Target, a putative DNA primase from Parachlamydiales (possibly a single domain): MKYIKESHRSINTLKLKELIDPIDFYSDEGHDVETRKKGEWKSGGLCPFHNDRKAGSFFISSSNGAFKCFSCGASGGDVIAYTQKKYELPFLEACQRLSKKWGAYE

Starting nanobody: QVQLQESGGGLVQAGGSLRLSCAASGNLFGVYAMGWYRQAPGKEREFVAGIFLDGLAFYADSVKGRFTISRDNAKNTVYLQMNSLKPEDTAVYYCAVDVWSTDEDSGSEEYWGQGTQVTVSS

Co-folded model of the target and the binder:
């Protein structure tokens, strides 16, 4: 990988995604992640993006940390997108939050 | 960039069955899920059934046990088998696909079909 300027977001994004295991991430966020079924997509328990009363509409990807709720339509392609939406943060602040919690370097 | 073509709607007696089809074409790169939604007159659109690329399917409670979603990967087509139809199933049914954005943003987009009418008579 070529060296990238310190302020360049794409480097930080790649490192954060590599450091954070999706199952560990979503479990740490309080999701009851069902891991007994085969495949990439897992039930993620209650959706945090609407007033969800019954588990079964929120799903996460074990491969890349993507999420989707079929009830309210909330979605995102990785754990950074989840963090932005749940905590209402701009991209850079979401990356900083994740770096502090999951990865201290780079 | 994705085009969706629904078919299979119509008029059916309560207790009957229909099979909806939705064929996807165009730029299918990044499609990760397909699904069915419905909208009855005077009501908001509601989710009916969805399926991920890995085959994991999910259903609204109101249709569990009566509706089955499936897909044919070779044809990029999703189906909704609707059994034991009730008058409250009357709605326009929309096919949708979920596609990851190719931009630096980590979002997804939804593409919608034009809808197909399902009418269930008493």
């Amino acid at each position: 990988m070529k060296y990238i300027k310190e302020s360049h977001r794409s480097i930080n994004t790649l490192k954060l995604k590599e450091l954070i295991d999706p199952i560990d991430f979503y479990s740490d966020e309080g999701h009851d992640v069902e891991t007994r079924k085969k495949g990439e997509w897992k039930s993620g328990g209650l959706c945090p993006f609407h007033n969800d009363r019954k588990a079964g509409s929120f799903f996460i990807s074990s491969s890349n940390g993507a999420f989707k709720c079929f009830s309210c339509g909330a979605s995102g392609g990785d754990v950074i997108a989840y963090t932005q939406k749940k905590y209402e943060l701009p991209f850079l602040e979401a990356c900083q939050r994740l770096s502090k919690k999951w990865g201290a370097y780079e | 960039q994705v085009q969706l073509q629904e078919s299979g709607g119509g008029l059916v007696q309560a207790g009957g069955s229909l099979r909806l089809s939705c064929a996807a074409s165009g730029n299918l790169f990044g499609v990760y899920a397909m699904g069915w939604y419905r909208q009855a007159p005077g009501k908001e659109r509601e989710f009916v059934a969805g399926i991920f690329l890995d085959g994991l399917a999910f259903y609204a409670d109101s249709v569990k046990g009566r509706f089955t979603i499936s897909r044919d990967n070779a044809k990029n087509t999703v189906y909704l088998q609707m059994n034991s139809l009730k008058p409250e199933d009357t709605a326009v049914y929309y096919c949708a696909v979920d596609v990851w954005s190719t931009d630096e943003d980590s979002g997804s987009e939804e593409y919608w079909g034009q809808g197909t009418q399902v009418t269930v008579s008493s």

The site centred on target strands bearing Trp41, Phe59, Ala66 and Lys68, bordered by loops bearing Glu40, Phe70, Gly77 and Asp78. Numbering is sequential along each chain, not by an antibody scheme. Nothing here was measured: all structures and outcomes were computed. Each round altered the reference, the best design up to that point, and replacements always denote binder residues.

## Round 1: Position 107

Gly107→Val changed a CDR3 residue with no steady target contact. With this replacement, predicted affinity increased, and the variant became the reference. Valine made no lasting contact either, so any benefit may have come from restricting the loop's flexibility.

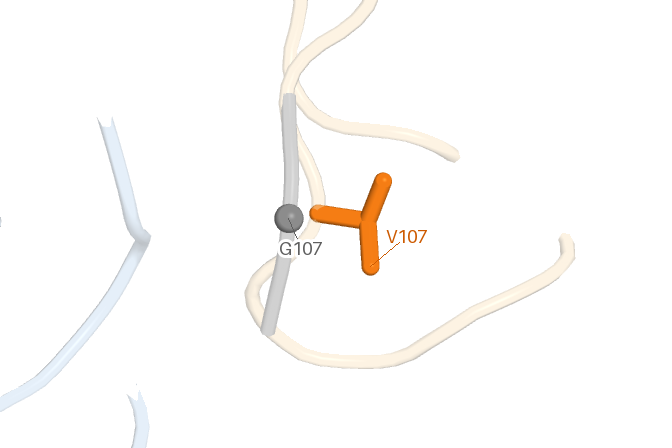
Gly107→Val, with the old side chain gray and the new orange; target residues, blue in these close-ups, are too distant to appear. Each close-up shows one of several predicted models, with close polar atoms joined by dashes; the discussion ignores those that don't recur across predictions.

## Round 2: Positions 32, 50, 54 and 108

Tyr32→His + Gly50→Asn + Asp54→Gly + Ser108→Met spanned all three CDRs. Tyr32 had rested against target Trp41 and Lys68, and Asp54 had hydrogen-bonded to the target backbone at Glu40 and Trp41. Gly50 and Ser108 had grazed target Phe70 and Ser75, respectively. Per the model, affinity fell sharply. No reliable pose emerged, leaving the cause unresolved.

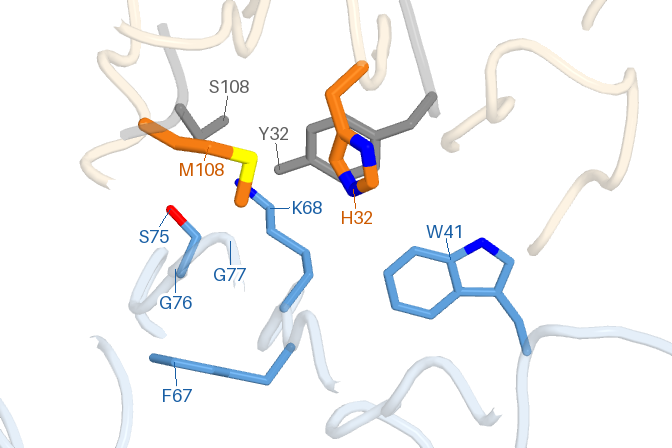
Tyr32→His and Ser108→Met near target Trp41, Lys68 and Ser75.

## Round 3: Positions 54 and 110

Asp54→Tyr + Glu110→Trp exchanged two acids for aromatics: the backbone-binding aspartate of CDR2, and a CDR3 glutamate salt-bridged to target Lys68. Predicted recognition was far poorer than in the reference. The variant could not be placed confidently; bulky rings may have suited these polar contacts badly.

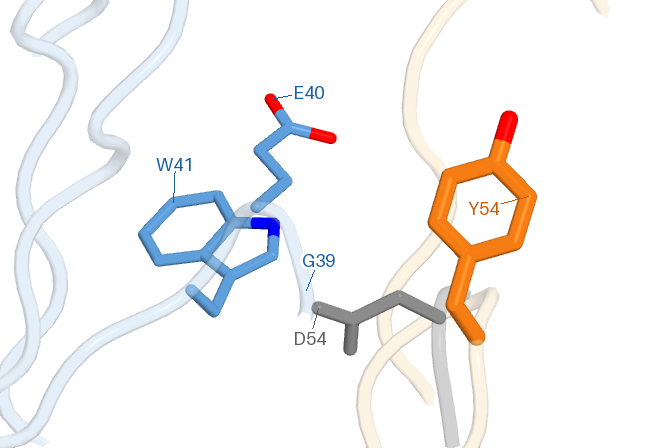
Asp54→Tyr, overlaid on the reference pose, with target Gly39, Glu40 and Trp41.

## Round 4: Positions 32 and 106

Tyr32→Lys + Ser106→Asn replaced the CDR1 ring beside target Trp41 and Lys68, and a CDR3 serine whose backbone bonded to that of target Gly77. The variant was expected to bind worse. Lys32 only brushed Trp41, while Asn106 traded the backbone bond for a hydrogen bond to target Asp78 and contact with Ala81. Gains elsewhere apparently did not offset these losses.

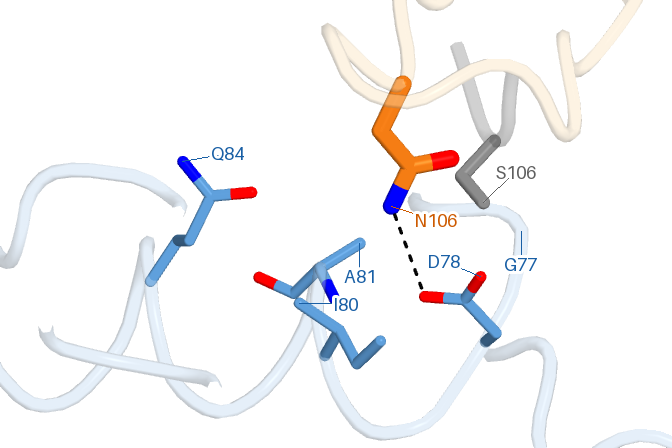
Ser106→Asn with target Gly77, Asp78 and Ala81.

## Round 5: Positions 54 and 106

Asp54→Phe + Ser106→His altered two residues bonded to the target backbone, at Glu40 and Trp41 and at Gly77, respectively. With this pair, predicted affinity decreased greatly. Phe54, whose side chain cannot accept the bonds a carboxylate does, had no steady contact, and His106 merely skimmed the target. Losing both anchors probably explained the decline.

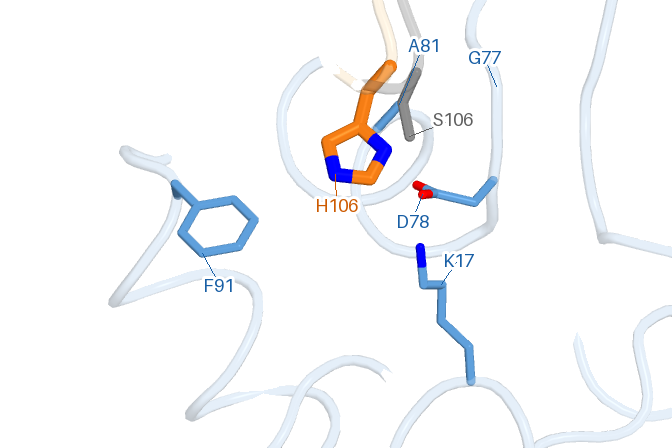
Ser106→His with target Lys17, Gly77 and Asp78.

## Round 6: Positions 32, 52, 56 and 106

Tyr32→Lys + Phe52→Pro + Leu56→Ile + Ser106→Thr changed three neighbours of target Trp41 and the partner of target Gly77. In CDR2, Phe52 had also met target Phe59, Lys68 and Phe70, and Leu56 had met Phe59. The model indicated much lower affinity. It found no dependable pose, plausibly because proline could neither fill the ring's space nor preserve the local backbone.

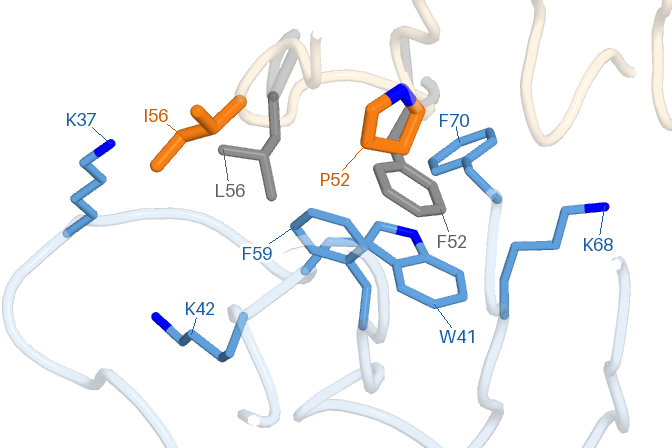
Phe52→Pro and Leu56→Ile, overlaid on the reference pose, with target Trp41, Phe59 and Phe70.

## Round 7: Positions 33 and 52

Ala33→Lys + Phe52→Leu replaced a CDR1 alanine at the edge of target Phe70 and the ring lying among the target's aromatics. Computed recognition fell far below that of the reference. The pose was uncertain; leucine may have filled the patch poorly, or lysine may have brought unwelcome bulk and charge.

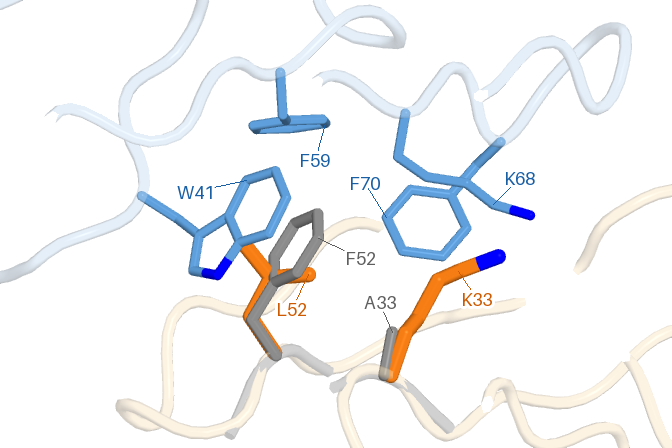
Phe52→Leu and Ala33→Lys, overlaid on the reference pose, with target Trp41, Lys68 and Phe70.

## Round 8: Positions 54, 58, 105 and 108

Asp54→Leu + Phe58→Tyr + Asp105→Ser + Ser108→Ile again changed the backbone-binding aspartate. Phe58 had covered target Gly56, Ser57, Phe59 and Phe70, while Asp105 lay near target Asp78 and Ser108 grazed target Ser75. The variant was predicted to bind far worse. It lacked a credible pose, although the loss of Asp54 was a recurring suspect.

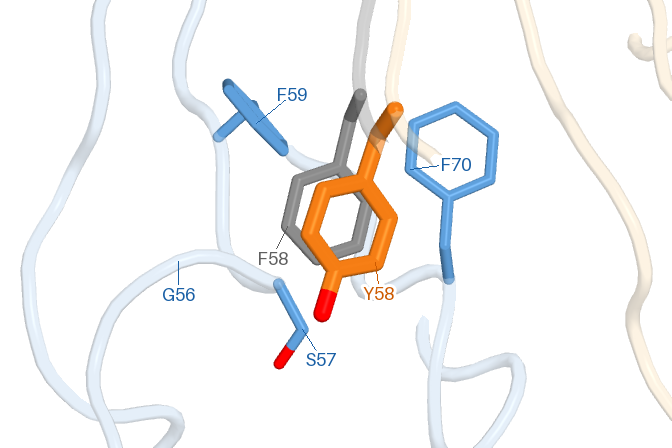
Phe58→Tyr with target Gly56, Ser57, Phe59 and Phe70.

## Round 9: Positions 105 and 110

Asp105→Pro + Glu110→Gln removed two CDR3 charges, one close to the like charge of target Asp78, the other paired with target Lys68. With both replacements, modelled affinity increased, and this design became the reference. Pro105 lightly touched target Gly77, and Gln110 only brushed Lys68. Relief of repulsion, or a stiffer loop, may have outweighed the lost salt bridge.

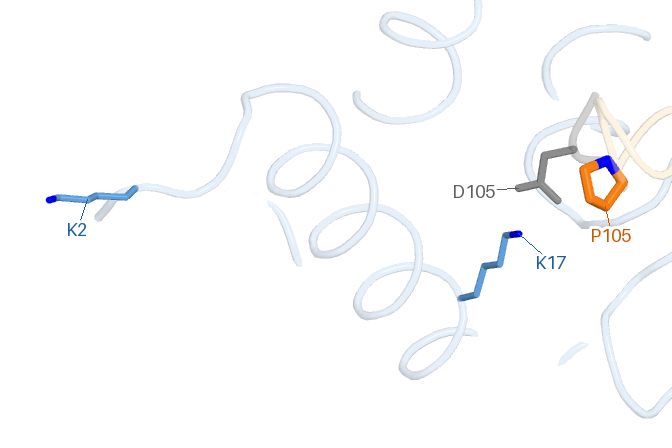
Asp105→Pro with target Lys2 and Lys17.

## Round 10: Positions 51, 52, 56 and 106

Ile51→Val + Phe52→Ile + Leu56→Trp + Ser106→Asn altered a marginal neighbour of target Phe70, two residues against target Trp41 and Phe59, and the partner of target Gly77. Per the model, affinity dropped steeply. Trp56 reached further, to target Lys37 and Ser43, and bonded to the Trp41 backbone, while Asn106 kept the Gly77 bond. However, Ile52 no longer reached target Lys68, and binder Phe58 lost target Phe59, suggesting that peripheral gains could not replace central fit.

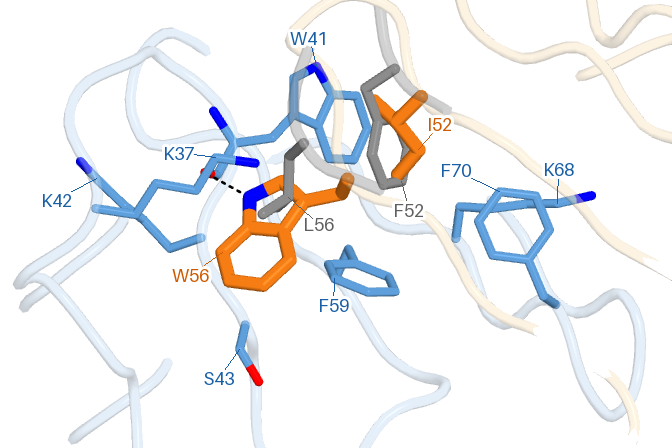
Leu56→Trp and Phe52→Ile with target Lys37, Trp41, Phe59 and Lys68.

## Round 11: Positions 32, 58, 106 and 108

Tyr32→Ile + Phe58→Leu + Ser106→Gly + Ser108→Arg removed rings from target Trp41 and Phe59, and serines beside target Gly77 and Ser75. Predicted recognition was much poorer than in the reference. With no trustworthy pose, the contacts offered no explanation.

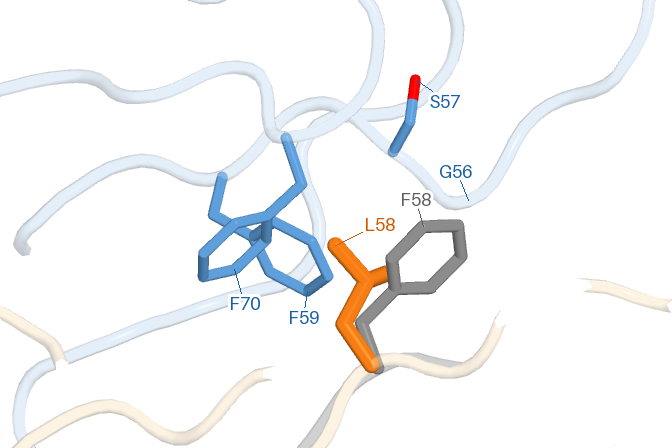
Phe58→Leu, overlaid on the reference pose, with target Phe59 and Phe70.

## Round 12: Positions 100 and 108

Trp100→Phe + Ser108→Thr changed the CDR3 ring over target Ala66, Gly76 and Gly77, and the serine grazing target Ser75. The variant was expected to bind about equally well and was not retained. Phe100 gave up Gly76, but Thr108 covered it and hydrogen-bonded to Ser75, so the effects may have cancelled.

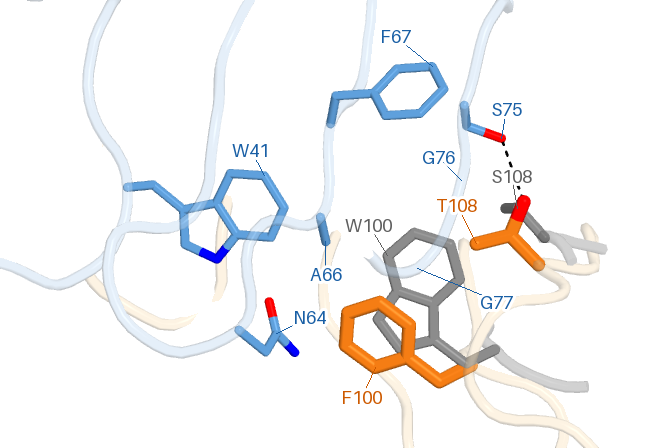
Trp100→Phe and Ser108→Thr with target Ala66, Ser75, Gly76 and Gly77.

## Round 13: Positions 53, 58, 100 and 108

Leu53→Arg + Phe58→Val + Trp100→Phe + Ser108→Thr combined the preceding pair with two CDR2 replacements. Leu53 had made no steady contact, whereas Phe58 had spanned target Gly56, Ser57, Phe59 and Phe70. Predicted affinity increased, and all four entered the reference. Arg53 formed a salt bridge with target Glu40, and the smaller Val58 still met both phenylalanines. Since the CDR3 pair alone had been neutral, the gain probably required one or both CDR2 replacements.

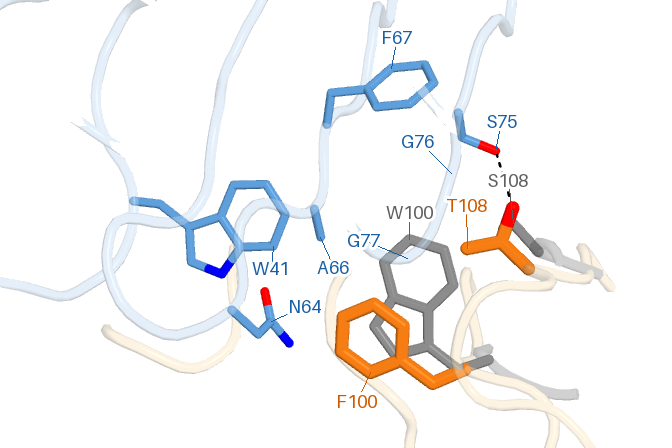
Trp100→Phe and Ser108→Thr in this variant, with target Ala66, Ser75 and Gly77.

## Round 14: Positions 52, 53, 54 and 110

Phe52→Asn + Arg53→Phe + Asp54→Met + Gln110→Thr replaced the central ring, the partner of target Glu40, the backbone-binding aspartate and a faint contact with target Lys68. The model indicated a severe loss of affinity. No convincing pose remained, probably because CDR2 now offered polar chemistry to the aromatic patch and nonpolar chemistry to its polar edge.

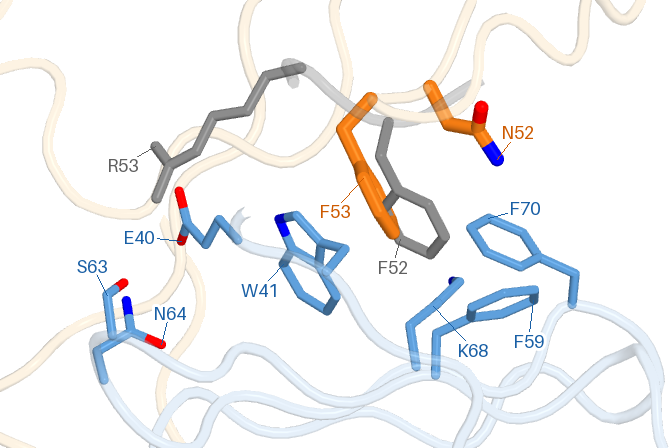
Arg53→Phe and Phe52→Asn with target Glu40, Trp41 and Phe59.

## Round 15: Positions 32 and 54

Tyr32→Thr + Asp54→His changed two residues touching target Trp41, the second also bonded to the target backbone. Modelled recognition was poorer than in the reference. Thr32 still met Trp41, but His54 touched only target Glu40, without hydrogen bonds. The pose shifted, and the backbone bond to target Gly77 passed from binder Ser106 to Pro105, suggesting that the lost bonds had helped set the orientation.

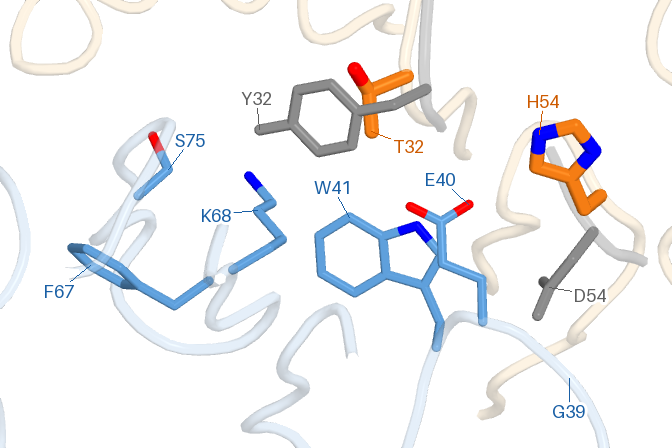
Asp54→His and Tyr32→Thr with target Glu40, Trp41 and Lys68.

## Round 16: Positions 58, 98, 100 and 108

Val58→Ile + Asp98→Asn + Phe100→Arg + Thr108→Val altered, respectively, contacts with target Phe59 and Phe70, the salt bridge to target Lys68, the cover over target Ala66 and Gly77, and the bond to target Ser75. The variant was predicted to bind far worse. In a shifted pose, Ile58 retained only Phe59 and the other three lost steady contact. Removing an acid and adding arginine near Lys68 may have dislodged CDR3.

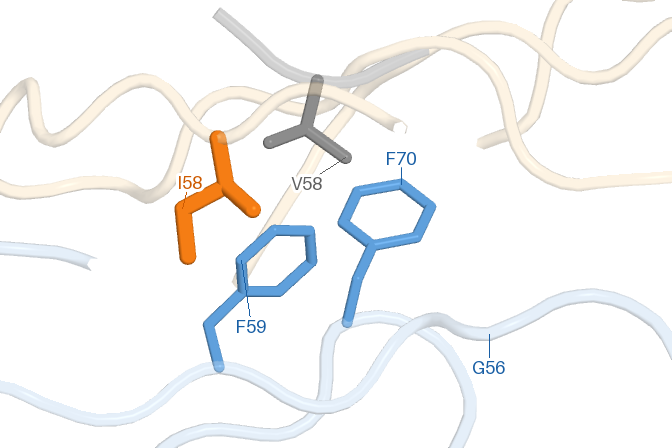
Val58→Ile with target Gly56, Phe59 and Phe70.

## Round 17: Positions 31, 53, 103 and 108

Val31→Ile + Arg53→Asn + Asp103→Tyr + Thr108→Val changed two residues without steady contacts, Val31 and Asp103, and the partners of target Glu40 and Ser75. Predicted affinity stayed roughly level, and the reference stood. Ile31 and Tyr103 remained unengaged, Asn53 hydrogen-bonded to target Trp41, and Val108 lay against target Ser75 and Gly76. The former salt bridge and hydroxyl bond thus appeared replaceable.

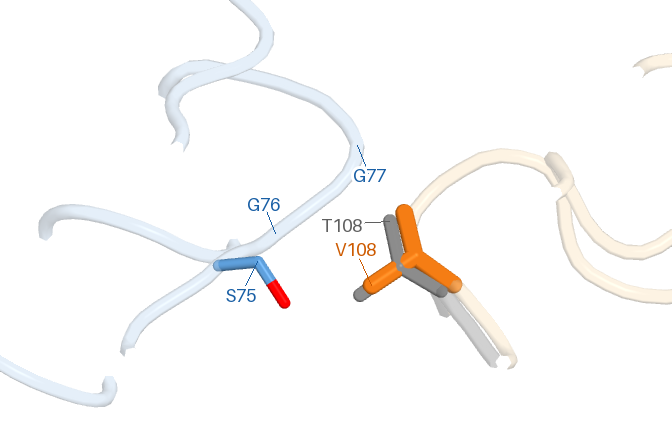
Thr108→Val with target Ser75, Gly76 and Gly77.

## Round 18: Position 105

Pro105→Tyr replaced a residue in slight contact with target Gly77. Per the model, affinity hardly changed, and proline stayed. Tyr105 leaned against target Lys2 and hydrogen-bonded to it, without evident benefit. This tolerance suggested that proline's rigidity was not essential.

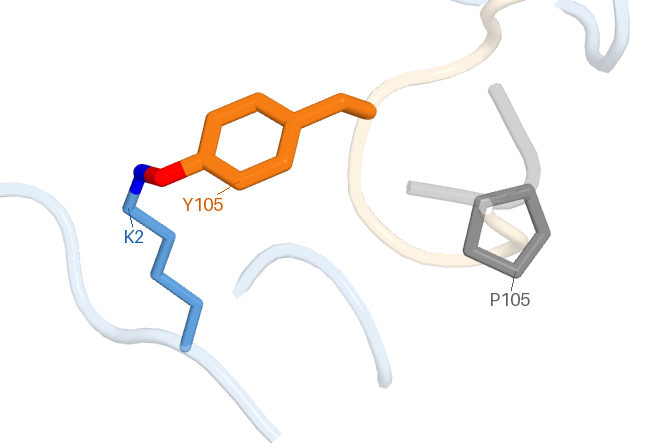
Pro105→Tyr with target Lys2, the earlier binder overlaid on the new pose.

## What the predictions favored

The best design came from round 13 and carried Leu53→Arg + Phe58→Val + Trp100→Phe + Asp105→Pro + Gly107→Val + Ser108→Thr + Glu110→Gln. It had a confidently modelled interface and was predicted to bind far better than the start.

Final sequence: QVQLQESGGGLVQAGGSLRLSCAASGNLFGVYAMGWYRQAPGKEREFVAGIFRDGLAVYADSVKGRFTISRDNAKNTVYLQMNSLKPEDTAVYYCAVDVFSTDEPSVTEQYWGQGTQVTVSS

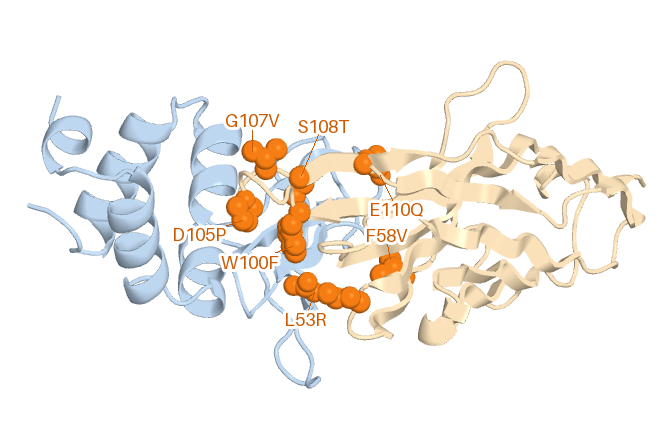
The final complex, with the target pale blue, the binder pale orange and the changed side chains as orange spheres.

The predictions favored a hydrophobic centre, with binder Tyr32, Phe47, Phe52, Leu56 and Val58 covering target Trp41, Phe59 and Phe70. Around it, binder Asp54 and Ser106 held the target backbone, and binder Asp98 and Asp61 paired with target Lys68 and Lys54. The model accepted arginine or asparagine at binder position 53, an aromatic at 100 over target Ala66 and Gly77, and threonine or valine at 108. It preferred designs with valine at 107 and neutral residues at 105 and 110.

The changes to avoid were an acid beside target Asp78 and replacement of binder Tyr32, Phe52, Asp54 or Ser106. Every variant altering one of those four was predicted to bind worse, although none tested such a replacement alone.